Minibinder variants against the CN hydrolase domain of Leptospira apolipoprotein N-acyltransferase 1

The target was the CN hydrolase domain of apolipoprotein N-acyltransferase 1 from Leptospira interrogans serogroup Icterohaemorrhagiae serovar Lai.

Target sequence: LSVLMIQPDTSPGTKDLKADASYLSATMSKVFSLAIPTFENSPSLIVIPESAIPFHGTIDSEENRKEKIYSSTMEGIILYLSKHTGADVLFNELNLDENKLRNQVSLFKNLDGKTERYNKRRLLPFGEYLPMEKNFPFLRSIFQETSRYVPGEFPKLLIGNKIQNQRSFLPPEISKLNEPKTYRYEFSSIVEHTNKIRNLEYSYSILPLLCYEAMFTELVLDYFQNEQKPEVLINITNDSWFDSELEAYQHSGAVRLRAIETGLPLIRSAVSGISEVWDARGIPMIVPIGFHETGTRAFSIRL

Starting binder sequence: MSEEYKLTEEQFEALLEFMEEDFKDIREDYEEELEENPDDEEARRIYNRYYGAGGSSAALIDFLEDNPDFFIRR

Predicted structure:
Amino acid sequence: LSVLMIQPDTSPGTKDLKADASYLSATMSKVFSLAIPTFENSPSLIVIPESAIPFHGTIDSEENRKEKIYSSTMEGIILYLSKHTGADVLFNELNLDENKLRNQVSLFKNLDGKTERYNKRRLLPFGEYLPMEKNFPFLRSIFQETSRYVPGEFPKLLIGNKIQNQRSFLPPEISKLNEPKTYRYEFSSIVEHTNKIRNLEYSYSILPLLCYEAMFTELVLDYFQNEQKPEVLINITNDSWFDSELEAYQHSGAVRLRAIETGLPLIRSAVSGISEVWDARGIPMIVPIGFHETGTRAFSIRL
Amino acid sequence: MSEEYKLTEEQFEALLEFMEEDFKDIREDYEEELEENPDDEEARRIYNRYYGAGGSSAALIDFLEDNPDFFIRR
């Protein structure tokens, strides 16, 4: 499985509930711009870390339209990245599922344009829900900004489809024969890489871990009570809220233990650091993307 | 801070033209499918959500056109 992992290093610049529009635009543009060179690698999976800004990239409910919480731009980015590379895309979104607000790890599948979703099971108290609200309703007047997410009930593997192909459904290079060589070379390389004929496929299974869920061994072990087996753990997180290098290393050490305990490779994709890959023995598979580093890593995992 | 991930102005314009033509070709394919088979619910779902007017592809193009400074190296 060839993977592209993105670390945009976009800090939430404010604690204000209303994110600055230019910050949101800068974040989305940075994710998109960092992903463009993936055409050289033809990844089968693109991993985008947990967004610090709650975009509802695929939420199209009537309730969300009434609240004007709508992020067609992020969905457009995911769509373009997937269609242009042939990759599935793993990302974070906020979604309504039967009128329940869920914090999700989502897998956009290149094969059919459908999204598989895992609902976060361990929510952050006072950030994502308000404890004891039913018993003490006045707490809502104190913690007005606390969200009303509903925890997911079950472990759910995300199943992707690996496609080793040239993308035969895209047109040939768009460049004209007389265009400047440097200009055409850069885009010709990108387009040629993605215009290859579609080939073989196999399925792969992801054990999703959202944010600090990776700290809880029991949330990981629940996946092993069934006959369906995960093949890779993927943690997407935004630890830039703490802005602490020490905390980032502590979380890095904890996710390393999850890989060792399960005997499976683990991908941790963070907004600001550290983004890293551990093998089943807890040995690093790549040079990590460091604390506050902007960048990407392209690598392969043997399933 | 670092801008090595950004495009030149010429690269950005070429990307935008490529994306617009690629989305247009796909959109027209779905419009043709829906004209020939109006009951194709999967094609209608994909068209309405992604490739039709007000879909995600149009939103991305609008975003790029409205925010070139985020993509162009200075």

All structures and binding changes described here were computer predictions, not laboratory measurements.

The first variant carried p.Phe18Ser in helix 1 of the binder, and its predicted affinity was higher than that of the starting design. Phe18 had rested against target His84, whereas the serine only grazed target Lys181, and the binder shifted on the target. Since the serine made so little contact, removing the bulky ring may have let the helix settle better. This variant became the parent sequence.

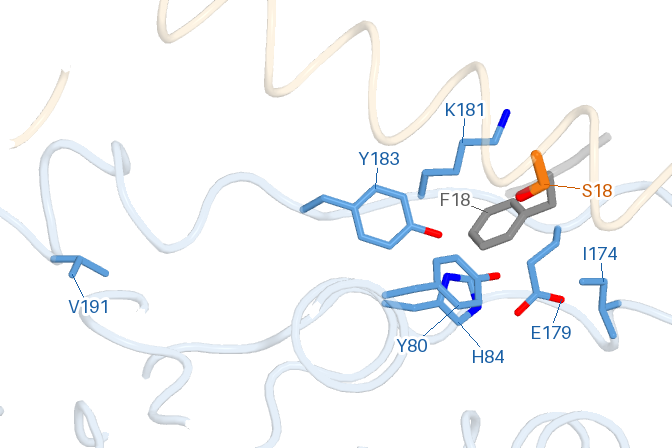
Binder p.Phe18Ser near target Tyr80, His84 and Lys181, with the old side chain in gray, the new one in orange and target residues in blue. In every panel, a dashed line is a polar contact in that particular model; some don't hold up in repeat predictions, and the text doesn't count them.

The combination of p.Phe23Tyr in helix 1 and p.Arg45Ile in helix 2 was expected to be a much weaker binder. Phe23 had packed against target Leu79 and Tyr80, and Arg45 had lain against the similarly charged target Lys114. The variant could not be placed reliably on the target. Burying a new hydroxyl at position 23 could have been costly, but the effects of the two mutations could not be separated.

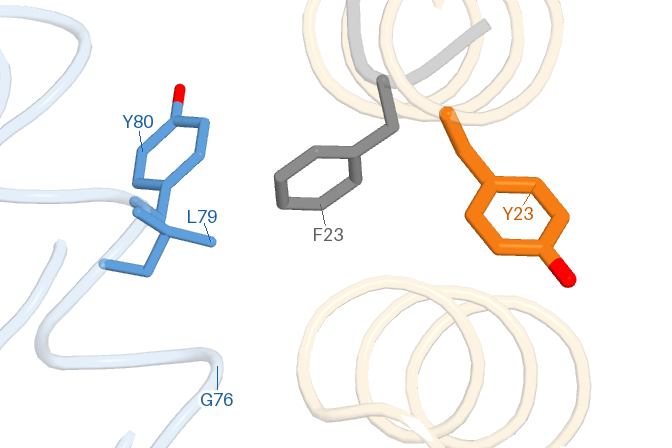
Binder p.Phe23Tyr with target Gly76, Leu79 and Tyr80.

With p.Met19Ala in helix 1 and p.Tyr50Phe in helix 2, predicted affinity rose. Alanine kept the methionine's contact with target Tyr80. Phenylalanine stayed against target Glu75, Leu79 and Phe108, but lost the tyrosine's contact with Gly113, including a hydrogen bond to its backbone. The binder also shifted, so that its Ser18 formed a hydrogen bond with target Tyr80 and its Leu60 reached target Phe32. Trimming the side chains may have allowed a closer fit, although neither mutation could be credited alone. Both were carried forward in the parent sequence.

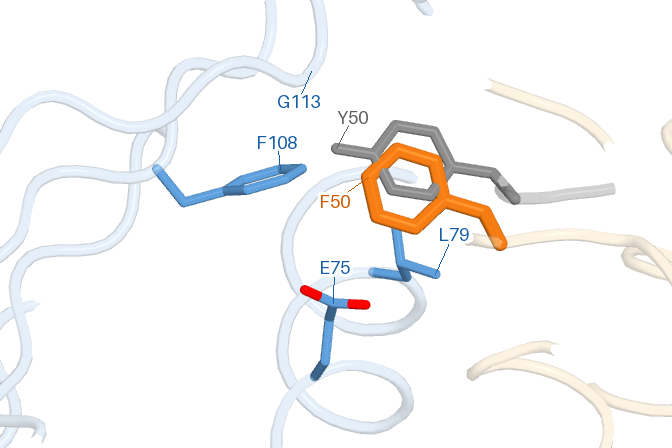
Binder p.Tyr50Phe with target Glu75, Leu79, Phe108 and Gly113.

Introducing p.Asp22Pro into helix 1 lowered predicted affinity sharply. Asp22 had lain against target His84 and formed a hydrogen bond with it, while the variant had no dependable binding position. Proline cannot make that side-chain bond and also lacks the backbone NH that a helix needs, so it probably disturbed both the contact and the helix.

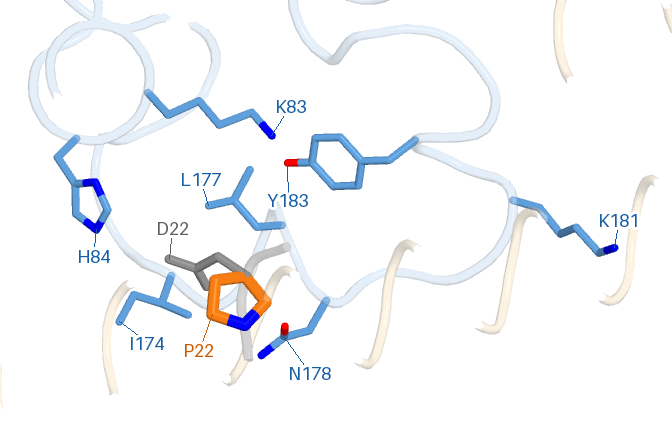
Binder p.Asp22Pro near target Lys83, His84 and Tyr183.

The p.Leu15Arg variant, also in helix 1, was expected to bind far more weakly than the parent sequence. Leu15 had sat against a hydrophobic patch formed by target Phe32, Ile36 and Tyr80. With arginine, the arrangement of the complex became uncertain. A long, charged side chain was probably hard to accommodate on a surface that offered it no acidic partner.

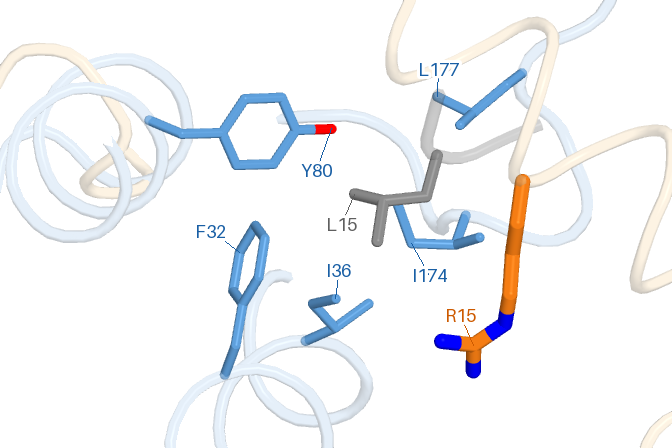
Binder p.Leu15Arg, overlaid on the parent's pose, with target Phe32, Ile36 and Tyr80.

Predicted affinity was much lower when p.Phe50His in helix 2 was paired with p.Phe71Met in the C-terminal loop. Phe50 had contacted target Glu75, Leu79 and Phe108, and Phe71 had covered target Ser29 and Phe32. No convincing complex emerged for the variant. Histidine is more polar than phenylalanine and methionine lacks its flat ring, so either or both could have loosened the packing.

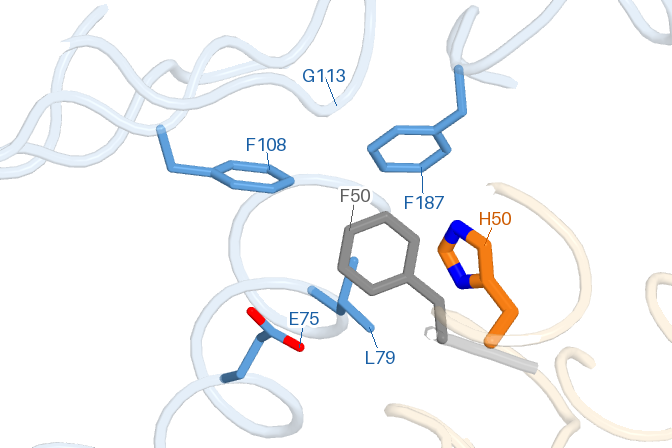
Binder p.Phe50His, overlaid on the parent's pose, with target Glu75, Leu79 and Phe108.

A variant with p.Tyr30Pro in helix 1 and p.Phe71His in the C-terminal loop was expected to be a far weaker binder. Tyr30 had touched target Ser188 and Ile190, and Phe71 had lain on target Ser29 and Phe32. The new contacts could not be read because the placement was unreliable. Proline may have broken the helix, and histidine may have been too polar beside Phe32, but neither effect was isolated.

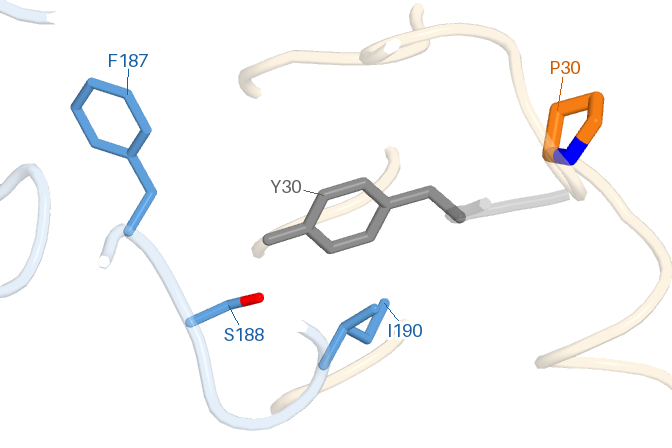
Binder p.Tyr30Pro, overlaid on the parent's pose, with target Phe187, Ser188 and Ile190.

Together, p.Tyr51Gly in helix 2 and p.Phe71Val in the C-terminal loop caused a large drop in predicted affinity. Tyr51 had only brushed target Leu79 and Phe187, while Phe71 had packed against target Ser29 and Phe32. The variant found no well-defined position. Glycine tends to destabilize helices and valine has less reach than phenylalanine, so both were plausible causes. Position 71 had been changed only alongside other mutations, which left its own importance unresolved.

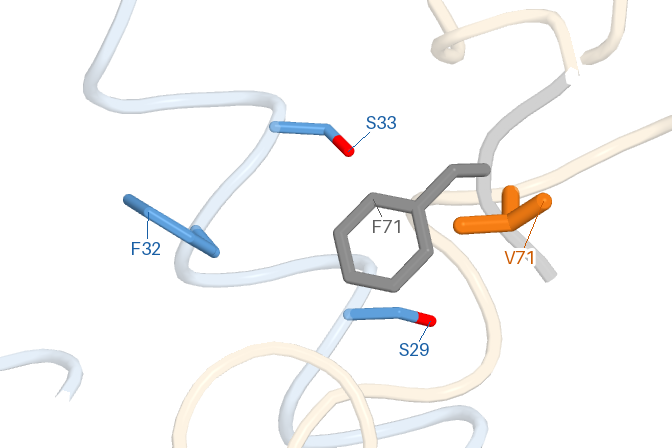
Binder p.Phe71Val, overlaid on the parent's pose, with target Ser29, Phe32 and Ser33.

The mutation p.Ser18Phe restored the starting residue in helix 1, and predicted affinity was much lower. The hydrogen bond from Ser18 to target Tyr80 gave way to packing against His84, and the binder moved. Its Tyr5 and Phe71 picked up target Thr294 and Met28, respectively, but its Tyr5, Leu15 and Leu60 lost target Leu34, Ile36 and Phe32. As in the first variant, serine was favored, suggesting that the ring held the binder away from a better hydrophobic fit.

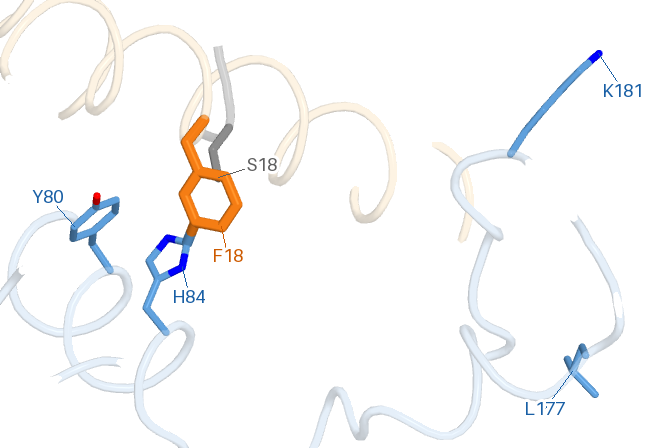
Binder p.Ser18Phe with target Tyr80, His84, Leu177 and Lys181.

With p.Arg49Leu in helix 2, the design was expected to be a much weaker binder. Arg49 had formed salt bridges with target Asp60 and Glu75, although it also lay near the positive charge of target Arg117. The leucine variant could not be docked with any certainty. Pairing with the acidic residues apparently outweighed the nearby repulsion, and a nonpolar side chain could not replace it.

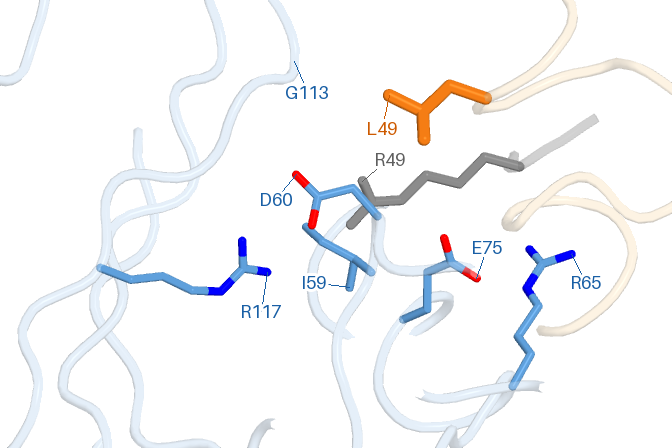
Binder p.Arg49Leu with target Asp60, Glu75 and Arg117.

Predicted affinity fell steeply for p.Ala19Tyr in helix 1. Ala19 had sat against target Tyr80, and with tyrosine in its place the binding position was unresolved. The site had accommodated both a flexible methionine and a small alanine, so a large, rigid ring probably crowded this face of the target helix.

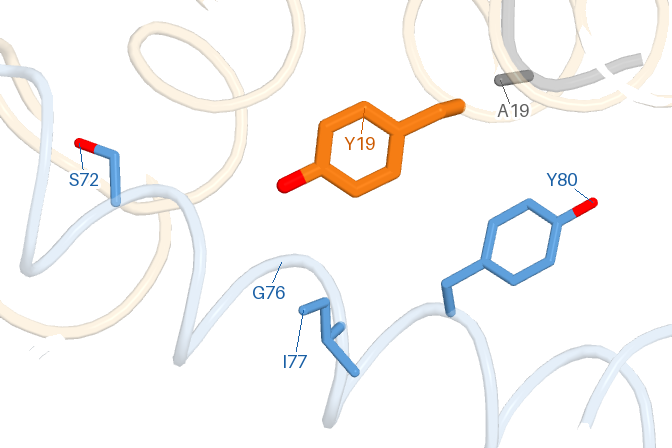
Binder p.Ala19Tyr with target Ser72, Gly76, Ile77 and Tyr80.

The helix 2 mutation p.Phe50Ile gave a far lower predicted affinity. Phenylalanine had spanned target Glu75, Leu79 and Phe108, whereas isoleucine retained only Leu79. The binder shifted, and its Arg49 moved away from target Arg117, but this relief from a like charge did not compensate. Hydrophobicity alone seemed insufficient here. Both tyrosine and phenylalanine had served, which pointed to a need for the reach and flat shape of a six-membered ring.

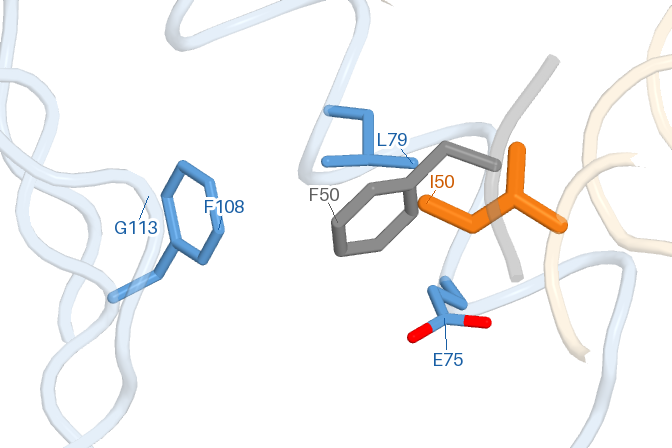
Binder p.Phe50Ile with target Glu75, Leu79, Phe108 and Gly113.

In the N-terminal loop, p.Tyr5Lys produced what was expected to be a much weaker binder. Tyr5 had lain against target Lys30 and Leu34, while lysine made only glancing contact with Ser33 and Leu34. In the shifted complex, binder Arg49 gained a hydrogen bond to the target Ile59 backbone, packed against Asp60 and moved away from Arg117, without making up the loss. The ring probably anchored this loop, and a positive charge may have been unwelcome near target Lys30.

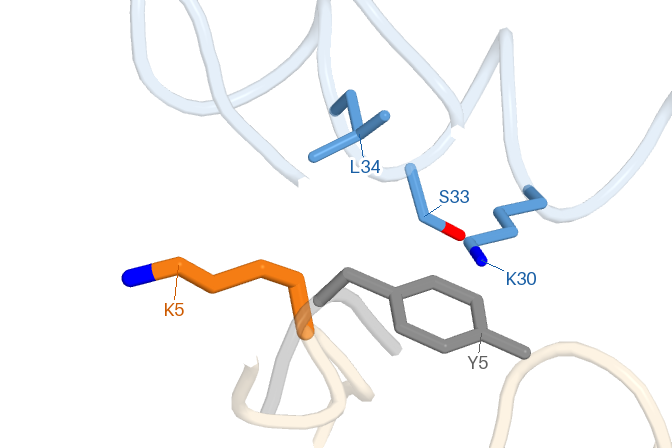
Binder p.Tyr5Lys with target Lys30, Ser33 and Leu34.

Predicted affinity was also much lower for p.Tyr51Asn in helix 2. The tyrosine had made only marginal contact with target Leu79 and Phe187, yet the asparagine variant had no trustworthy placement. Those contacts did not explain so large an effect. Tyr51 may have supported the binder's own fold, which would also fit the earlier variant with glycine at this position.

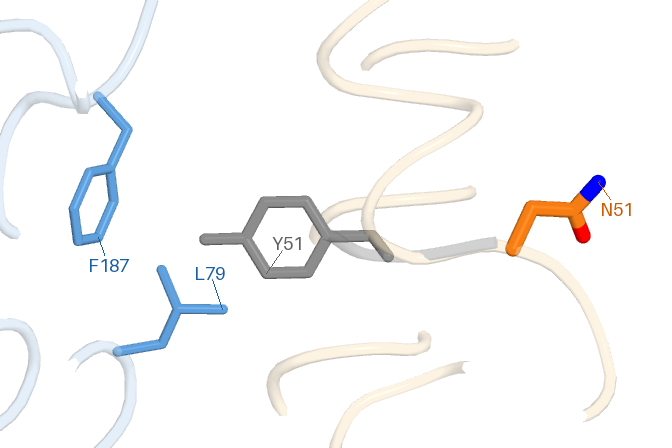
Binder p.Tyr51Asn, overlaid on the parent's pose, with target Leu79 and Phe187.

The p.Ile26Val variant in helix 1 was expected to be a weaker binder. Ile26 had packed against target Lys83, but valine, one carbon shorter, kept no consistent target contact. As the binder shifted, its Arg49, Phe63 and Phe71 gained contacts with the target Thr58 backbone, Leu24 and Met28, respectively. Its Tyr5, Leu60 and Phe63 lost target Leu34, Phe32 and Ser25. The extra length of isoleucine seemed to help hold the parent's orientation.

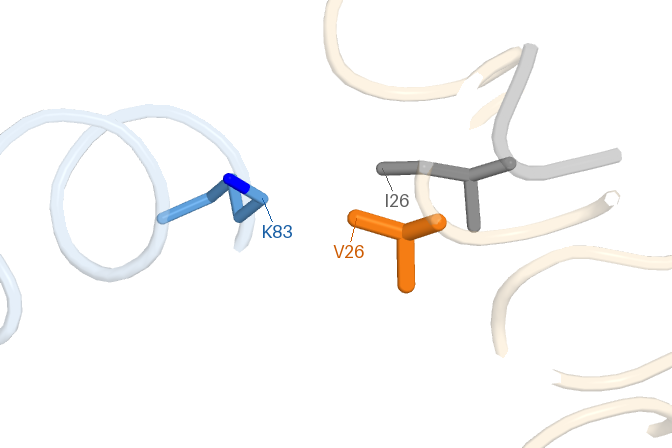
Binder p.Ile26Val with target Lys83.

Placing p.Ala14Trp in helix 1 reduced predicted affinity greatly. Ala14 had been just within reach of target Ile174, and the tryptophan variant yielded no reliable complex. The light contact evidently did not mark a pocket waiting to be filled, and the large indole probably collided with the neighboring target loop.

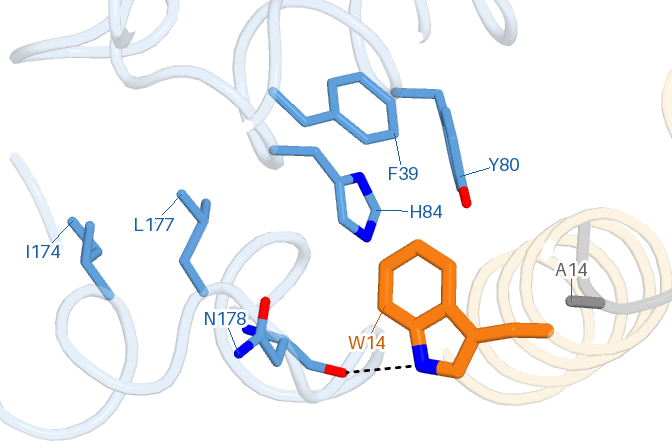
Binder p.Ala14Trp near target Ile174, Leu177 and Asn178.

For p.Ala59Ser in helix 3, predicted affinity was higher. Alanine had simply rested against target Ser72, and serine kept that contact while adding a hydrogen bond to it. Binder Arg49 also gained a hydrogen bond to the target Thr58 backbone. The hydroxyl probably suited this spot because it supplied a polar partner with very little added bulk. The mutation was kept in the parent sequence.

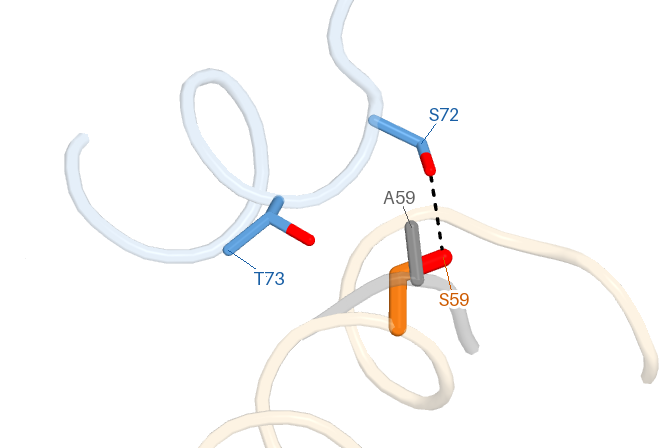
Binder p.Ala59Ser with target Ser72 and Thr73.

The best design overall combined p.Phe18Ser, p.Met19Ala, p.Tyr50Phe and p.Ala59Ser. It was expected to be a much stronger binder than the starting design, and its interface was predicted with confidence.

Final binder sequence: MSEEYKLTEEQFEALLESAEEDFKDIREDYEEELEENPDDEEARRIYNRFYGAGGSSASLIDFLEDNPDFFIRR

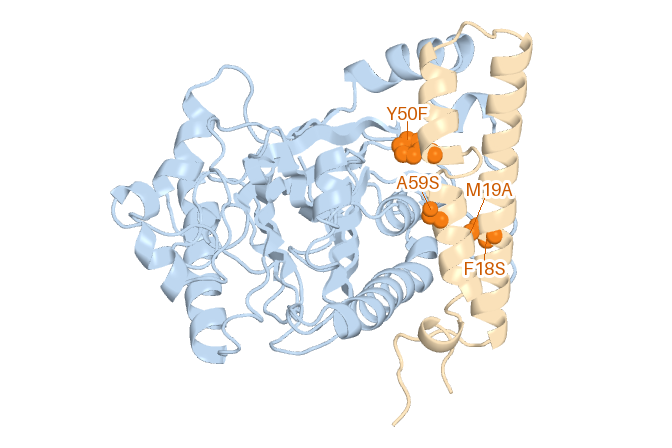
The final complex, with the target in pale blue, the binder in pale orange and the side chains that differ from the start as orange spheres.

The predictions favored hydrophobic coverage of the target helices around Phe32, Ile36, Leu79 and Tyr80. Binder Leu15 and Phe50 had direct support from single mutations, as did the aromatic Tyr5 against target Lys30 and Leu34. Binder Phe23, Leu60, Phe63, Leu64, Phe70 and Phe71 completed the modelled surface but were not tested individually. Ile26 and Tyr51 were best retained despite their modest contacts.

Around this core, the predictions favored matched polar groups: binder Arg49 with target Glu75, Ser18 with Tyr80, Ser59 with Ser72, and Asp22 with His84, although Asp22 was compared only with proline. Small side chains suited binder positions 14, 18 and 19. The models disfavored large rings at those positions, positive charges at 5 and 15, proline within helix 1, and the loss of either the charge at 49 or the aromatic ring at 50.